# Side-chain swaps in a minibinder against a cytochrome P460 domain-containing protein

The target is a bacterial cytochrome P460 domain-containing protein.

Target sequence: MLKKLFTLGTVVVLGSFPLYAGKFGNPDDVEFARTVWQAMTKASLVGEGAFVSQPYKGFPPHGIVLDTVEGEFSVANQEGILIIKRNYGGEKEPKQVMENPAKYLKAVTIMFRKQPGYDPGNGDWFYVKYSPHGKVLKNPKGVSLAGRAGAPGVGGCIGCHIGAPGKGFVFRHDRYPKQ

Starting binder sequence: MKSYLRIFFEGGNRVDIEFDGDKIVVKAMINGKPYKELTREAMRELLKDPTLPYAIKKLFRKLLAM

Structure prediction before any mutation:
């Protein structure tokens, strides 16, 4: 029956697979992270001349200066919510950072909400931590910081590195300045 | 294939940038006034206001340079 082909096409078929079962930091996720960076560059969100939103100090004890931008993007034919948090480091004031954001930028972390079911129970978010120039960073064990929170291999403090240790709530309480 | 960015600023100000292919449409809430389309001319006029928040001035200068 023709519809069985469609069902089988949703199947998993394959038996195998699934792309979604790959470890955190696998090469496919790193490549998708590069594609997200390209989209952000085209939108003037990263790179030289990128605009900045409203820098603010994060919660103590670190007091790291951050800013946050959110929007919806189509990345590699996948449409989703993109949340970008730019880390300018500590021992700075938001006003300092605003004068020359590129000088202080230390890292960029993002969340991109993929299709329903990508990471059930975790809000379907894809996470990445980048250098200021778009390199996907690695943790001390050499794991690339790109993937979903429910992936195998997320042990240790990988969630802390990508700014999402909690299941989808972290961004709400430190996403915008109190002003 | 549309996308958009929503940026919040101090004082309840907000700028939304919509990308539709090569076309950019800017919307905003500035000092309590909504703009369904914030034109380049309106941005230039707002830049004359010394009380416009600095972050918004930088964003407008970037948008006008595009």
């Amino acid at each position: 029956m023709l519809k069985k082909l469609f069902t089988l096409g949703t199947v998993v078929v394959l038996g195998s697979f699934p792309l979604y079962a790959g470890k955190f930091g696998n090469p496919d996720d790193v490549e998708f992270a590069r594609t997200v960076w390209q989209a952000m560059t085209k939108a003037s969100l990263v790179g030289e001349g990128a605009f900045v939103s409203q820098p603010y100090k994060g919660f103590p004890p670190h007091g790291i200066v951050l800013d946050t931008v959110e929007g919806e993007f189509s990345v590699a034919n996948q449409e989703g919510i993109l949340i970008i948090k730019r880390n300018y480091g500590g021992e700075k004031e938001p006003k300092q950072v605003m004068e020359n954001p590129a000088k202080y930028l230390k890292a960029v972390t993002i969340m991109f909400r993929k299709q329903p079911g990508y990471d059930p129970g975790n809000g379907d978010w894809f996470y990445v931590k980048y250098s200021p120039h778009g390199k996907v960073l690695k943790n001390p064990k050499g794991v690339s910081l790109a993937g979903r929170a429910g992936a195998p291999g997320v042990g240790g403090c990988i969630g802390c590195h990508i700014g999402a240790p909690g299941k989808g709530f972290v961004f709400r309480h430190d996403r915008y300045p109190k002003q | 294939m549309k996308s958009y960015l929503r940026i919040f600023f101090e004082g309840g100000n907000r700028v939304d940038i919509e990308f539709d292919g090569d076309k950019i449409v800017v919307k905003a809430m500035i000092n309590g006034k909504p703009y369904k389309e914030l034109t380049r001319e309106a941005m230039r006029e707002l830049l004359k206001d010394p009380t416009l928040p600095y972050a918004i001035k930088k964003l407008f200068r970037k948008l006008l340079a595009m």

Every structure and outcome here is a computed prediction, not a laboratory measurement.

## Trial 1: F19->S

The swap F19->S, on the binder's second strand, performs about as well as the starting design in silico. The F19 ring rests against target A43, whereas the small, polar serine finds no steady partner. Elsewhere, binder E10 gains hydrogen bonds and packing with target Q54. Either the ring contributes little or these new contacts offset its loss. The starting sequence remains the working design.

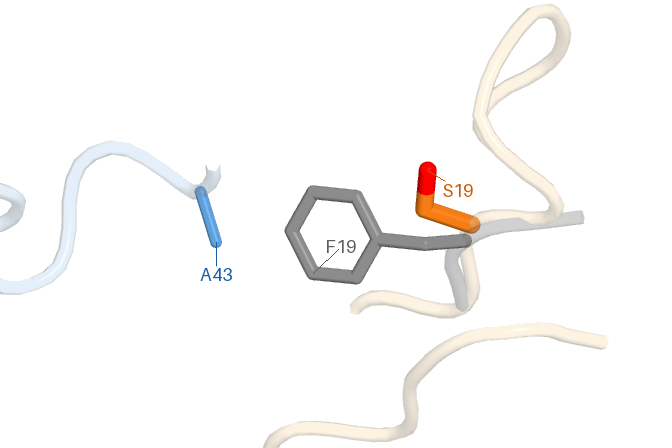
F19->S beside target A43, with the old side chain in gray, the new one in orange and the target in blue. These views use one predicted model apiece and draw its polar contacts as dashes; a bond that most other predictions lack is treated as absent in the text.

## Trial 2: L59->I

L59->I, in the binder's second helix, is computed to be neutral. Leucine and isoleucine both lie against target F51, and binder E10 adds a hydrogen bond to target Q54. The two side chains are nonpolar and equal in size, so this contact appears to tolerate a change in branching. The working design keeps L59.

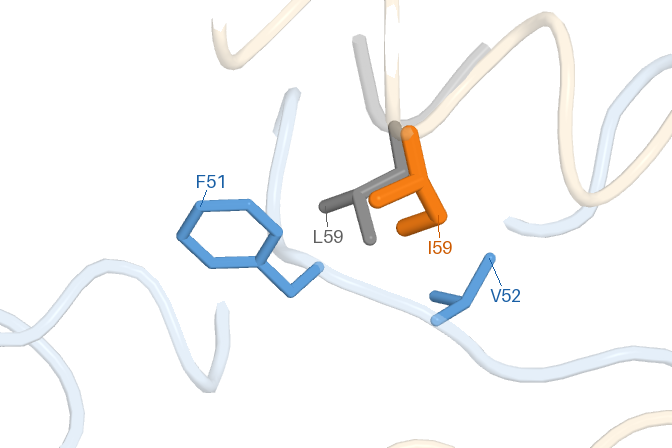
L59->I, shown with target F51 and V52.

## Trial 3: F8->I

On the binder's first strand, F8->I makes no appreciable difference to the prediction. F8 leans on the ring of target Y176, while isoleucine only grazes that residue and target S53, Q54, E70 and R175. Meanwhile, binder E10 engages target Q54 and binder M66 meets target F51. The aromatic pairing seems dispensable here, although those gains may mask a cost. F8 stays.

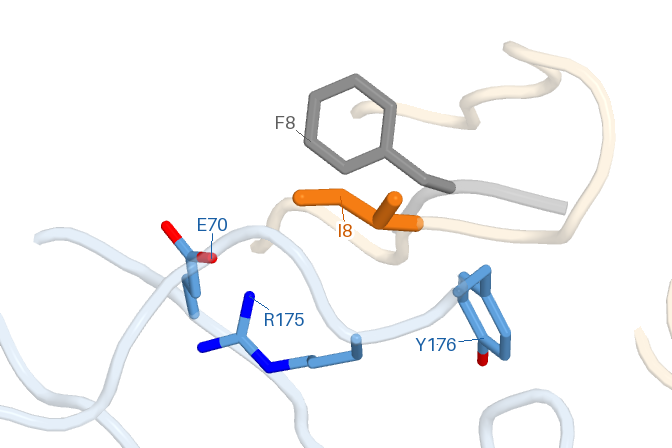
F8->I near target E70, R175 and Y176.

## Trial 4: F19->V

F19->V comes out level with the working design in silico. Like serine, valine loses the contact with target A43 and forms no lasting replacement, while binder E10 settles against target Q54. A small polar residue and a small nonpolar one thus give the same result, which suggests that phenylalanine gains little from its bulk at this position. The swap is not kept.

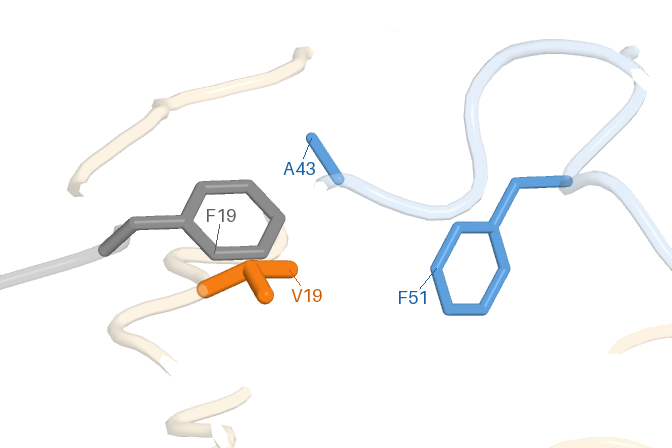
F19->V, shown with target A43 and F51.

## Trial 5: F19->R

F19->R outperforms the working design in silico. Where phenylalanine simply touches target A43, arginine donates hydrogen bonds to the backbone of target K42 and to target S44. Binder K58 also rearranges, trading its packing against target M98 for contact with V52 and a hydrogen bond to the E99 backbone. Binder E10 meets target Q54 as well.

Target K42 and A43 lie at the end of a helix, where backbone carbonyls often lack partners. A long side chain with a positive, hydrogen-bonding tip plausibly satisfies them in a way that phenylalanine, valine and the short serine cannot. R19 enters the working design.

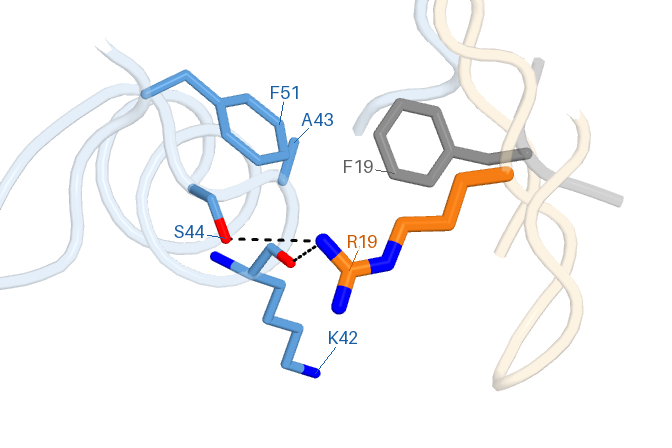
F19->R among target K42, A43, S44 and F51.

## Trial 6: L59->A

L59->A is computed to be unfavorable. Leucine presses against target F51, but alanine's methyl group scarcely reaches it. The binder's first strand adjusts too: L5 exchanges target F73 for V69, I7 gains target F51, and F9 loses target S53. Binder R19 also gives up its hydrogen bond to target S44.

Since isoleucine is tolerated and alanine is not, the likely requirement at position 59 is enough nonpolar bulk to cover the target's ring. L59 is retained.

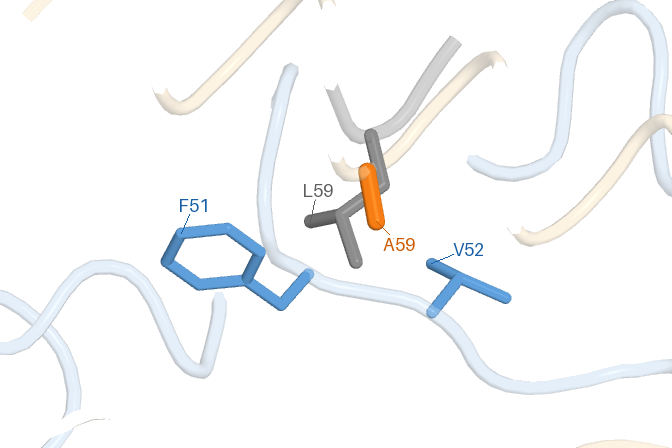
L59->A next to target F51 and V52.

## Trial 7: Y4->K

With Y4->K on its first strand, the binder outperforms the working design in silico. Both residues lie against target E72 and pair with it through a backbone hydrogen bond. The differences appear elsewhere, as binder K2 now pairs with the backbone of target S74, lengthening the junction between the strands. Binder L5 gains target G71 and loses F51, while binder R19 gains packing with target A43 and loses its hydrogen bond to S44.

Lysine's positive charge may suit the acidic E72, although no salt bridge is seen, and the longer strand pairing may also help. K4 is carried forward alongside R19.

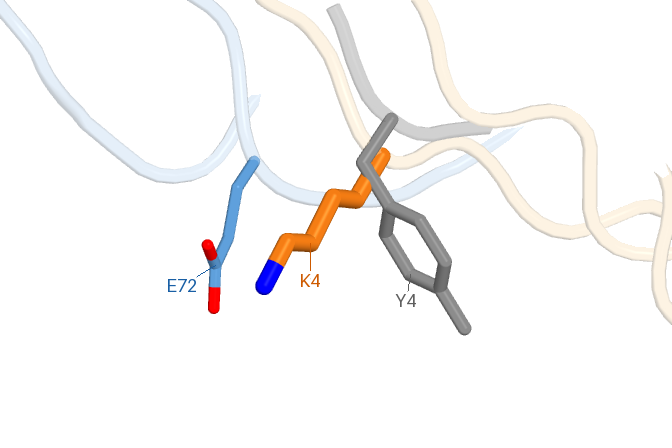
Y4->K opposite target E72.

## Trial 8: K58->I

In the binder's second helix, K58->I underperforms in silico. Isoleucine preserves lysine's packing with target V52 and M98, but its side chain cannot donate the hydrogen bonds to the backbone of target M98 and E99. Contacts also disappear between binder E10 and target Q54, and between binder K62 and target G49. One reading is that a branched, wholly nonpolar group sits poorly beside carbonyls that need a donor or water. The working design holds on to K58.

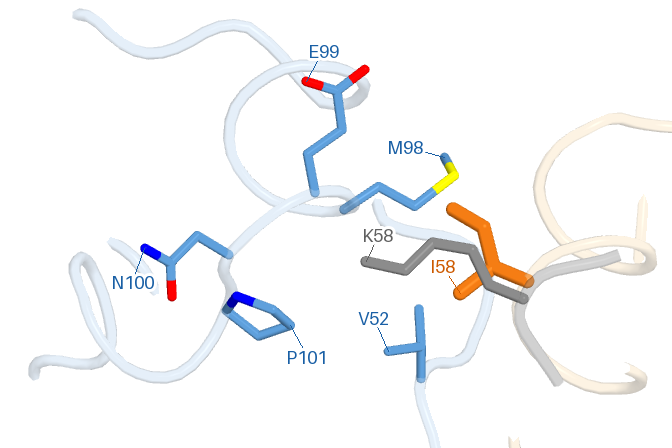
K58->I with target V52, M98, E99, N100 and P101.

## Trial 9: I17->F

I17->F, on the binder's second strand, is computed to be strongly unfavorable. Either side chain touches target F51, but with phenylalanine, contacts loosen across the interface. Binder F8 loses a backbone hydrogen bond to target Y176, binder R19 loses its packing with target A43, and binder K58 loses its packing with target M98. Binder K62 does gain a hydrogen bond to the backbone of target A50.

The contact at position 17 does not itself explain so large a drop. The scattered losses hint that the larger, rigid ring disturbs how the two proteins fit together. I17 stays.

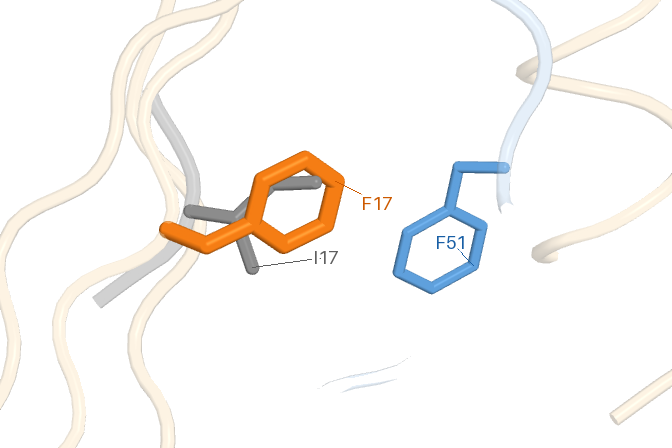
I17->F beside target F51.

## Trial 10: Y54->F

Removing a hydroxyl from the binder's second helix with Y54->F leaves the computed outcome essentially unchanged. The ring still lies against target M98 and E99, though the hydrogen bond to E99 goes, as does the contact between binder A55 and target Q54. The hydroxyl apparently adds little, perhaps because water can serve the glutamate equally well. Y54 remains in place.

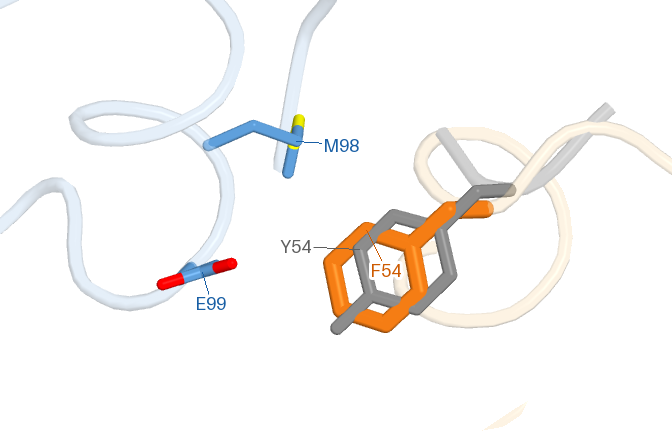
Y54->F alongside target M98 and E99.

## Trial 11: I7->F

I7->F, on the binder's first strand, outperforms the working design by a wide margin in silico. Isoleucine contacts target S53 and V69, whereas phenylalanine reaches a nonpolar cluster formed by target L45, F51, V52 and V69. Next door, the backbone of binder F8 gives up its hydrogen bond to target Y176 and bonds instead to target S53 and the Q54 backbone. Binder K58 and K62 lose contact with target V52 and G49, respectively.

The ring probably fills a hydrophobic space that isoleucine leaves partly empty, and may seat the strand for better backbone pairing. The same substitution is strongly unfavorable at position 17, so the value of added bulk depends on its surroundings. F7 joins K4 and R19 in the working design.

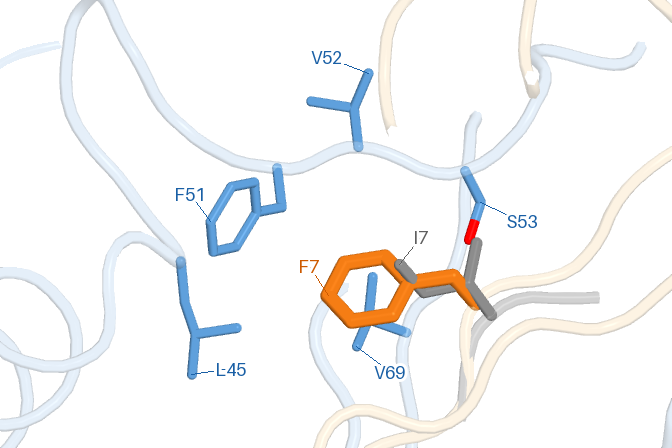
I7->F among target L45, F51, V52, S53 and V69.

## Trial 12: R19->K

R19->K is computed to be neither favorable nor unfavorable. In the current complex, arginine touches target A43 and hydrogen-bonds to its backbone, while lysine bonds to the backbone of target K42. Binder M1, L5 and F7 lose contact with target K42, F73 and L45, respectively, at no evident cost. This fits the idea that the end of the target helix accepts either long, positive donor. R19 is kept.

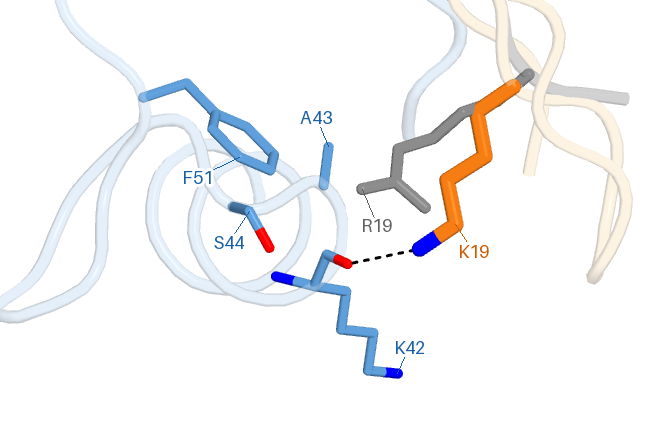
R19->K near target K42, A43, S44 and F51.

## Trial 13: K58->N

K58->N roughly matches the working design in silico. The shorter asparagine only brushes target M98 and loses lysine's hydrogen bonds to the backbone of target M98 and E99.

Those bonds therefore seem dispensable here, and their loss alone is a doubtful explanation for the isoleucine result. Polarity or shape may matter more. Alternatively, F7, which is absent from the isoleucine trial, may make the interface more forgiving. The working design continues with K58.

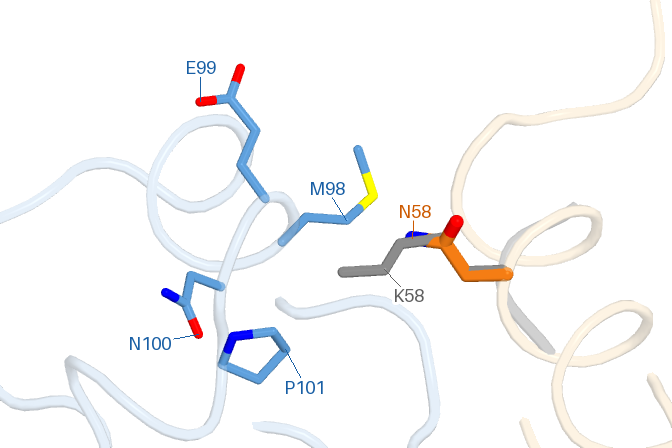
K58->N with target M98, E99, N100 and P101.

## Trial 14: F8->Y

Adding a hydroxyl through F8->Y has a neutral computed effect. Tyrosine keeps the backbone hydrogen bonds to target S53 and Q54, along with the ring contacts to target E70 and Y176. It also forms a hydrogen bond to E70, while binder M1 parts from target K42. An extra hydrogen bond need not bring a net gain, possibly because both partners must shed water to make it. The swap is not adopted.

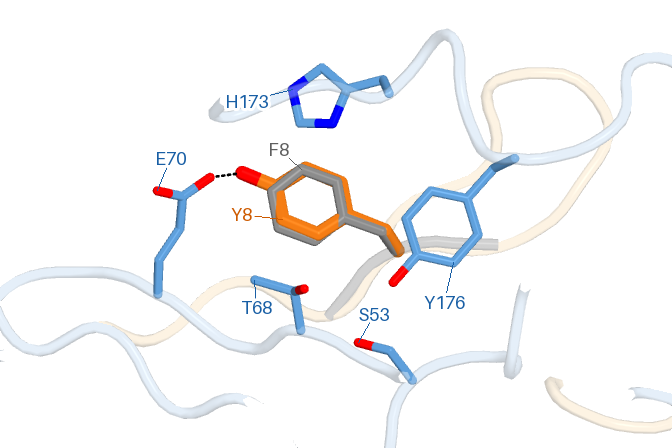
F8->Y surrounded by target S53, T68, E70, H173 and Y176.

## Trial 15: K4->R

K4->R performs on a par with the working design in silico. Arginine maintains the backbone pairing with target E72 and forms a salt bridge with its side chain. Binder M1 shifts from target K42 to A39, binder K62 bonds to the backbone of target G49, and binder L5 loses target F73. Either positive residue appears to suit this position, with no further reward for a direct salt bridge. K4 stays.

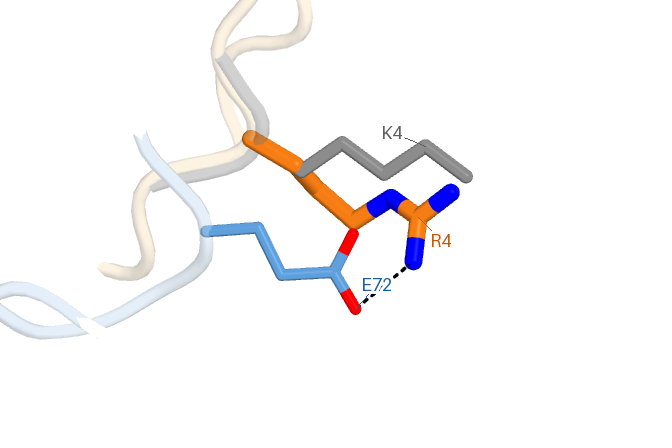
K4->R opposite target E72.

## Trial 16: L63->V

Shortening a side chain in the binder's second helix with L63->V is computed to make little difference. Valine still reaches target F51, as leucine does. Binder F8 moves from target Y176 to R175, binder E10 picks up target Y176, and binder L5 loses target F73. Unlike alanine at position 59, this smaller residue preserves its contact with F51, which may explain the tolerance. L63 is retained.

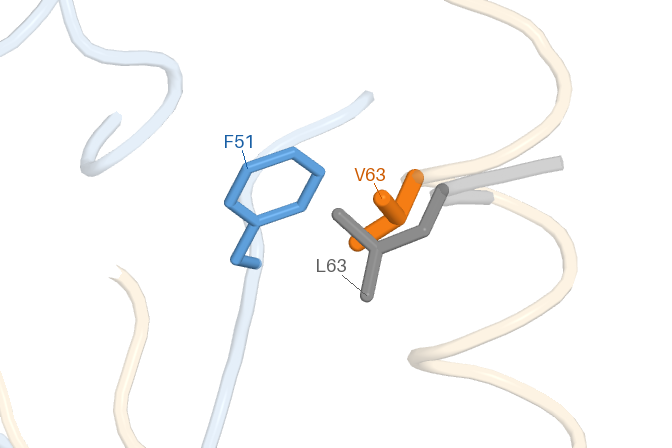
L63->V next to target F51.

## Trial 17: M66->V

At the binder's C-terminus, M66->V is neutral in silico. Methionine reaches target F51, whereas valine has no consistent contact with the target, and binder F7 loses touch with target L45. The terminal residue probably adds little because several other binder side chains already surround F51. The working design keeps M66.

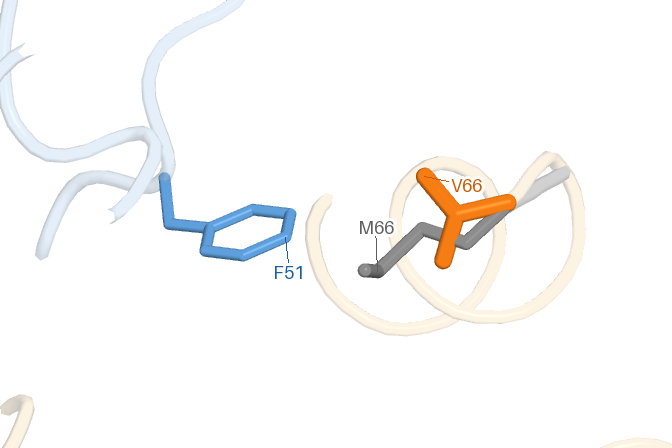
M66->V, shown with target F51.

## The final design: Y4->K + I7->F + F19->R

The best design overall is the one from trial 11, carrying Y4->K + I7->F + F19->R. It far outperforms the starting design in silico, and its interface is predicted with confidence.

Final binder sequence: MKSKLRFFFEGGNRVDIERDGDKIVVKAMINGKPYKELTREAMRELLKDPTLPYAIKKLFRKLLAM

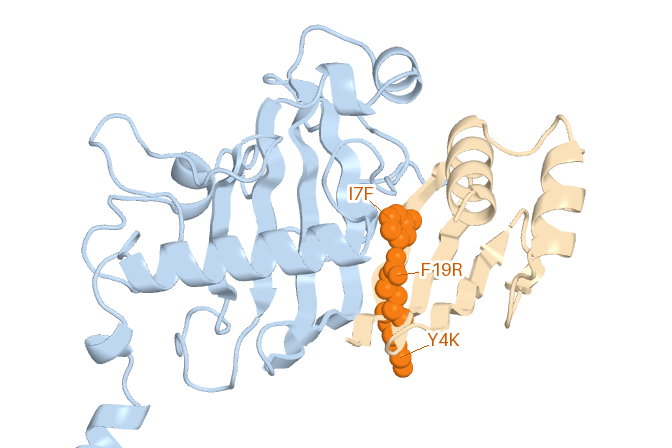
The whole final complex, with the target in pale blue, the binder in pale orange and the side chains from Y4->K + I7->F + F19->R as orange spheres.

## What this target wants from a binder

The predictions favor a first strand that pairs with the target backbone, with binder positions 2, 4, 6 and 8 meeting target S74, E72, E70 and Q54. Along that strand, binder L5 and F7 supply nonpolar packing, and phenylalanine at position 7, against target L45, F51, V52 and V69, gives the largest computed gain.

Target F51 is the hub of the nonpolar contacts, touched also by binder I17, L59, K62, L63 and M66. The predictions favor isoleucine over phenylalanine at position 17 and a leucine-sized side chain at 59, while 63 and 66 tolerate valine.

Two binder positions do best in silico with lysine or arginine: position 4 beside target E72, and position 19 beside the backbone of target K42 and A43. Individual polar bonds from the side chains at binder positions 8, 54 and 58 appear less important.

The changes to avoid, by these predictions, are an added ring such as phenylalanine at binder position 17, a residue as small as alanine at 59, and a branched nonpolar one such as isoleucine at 58.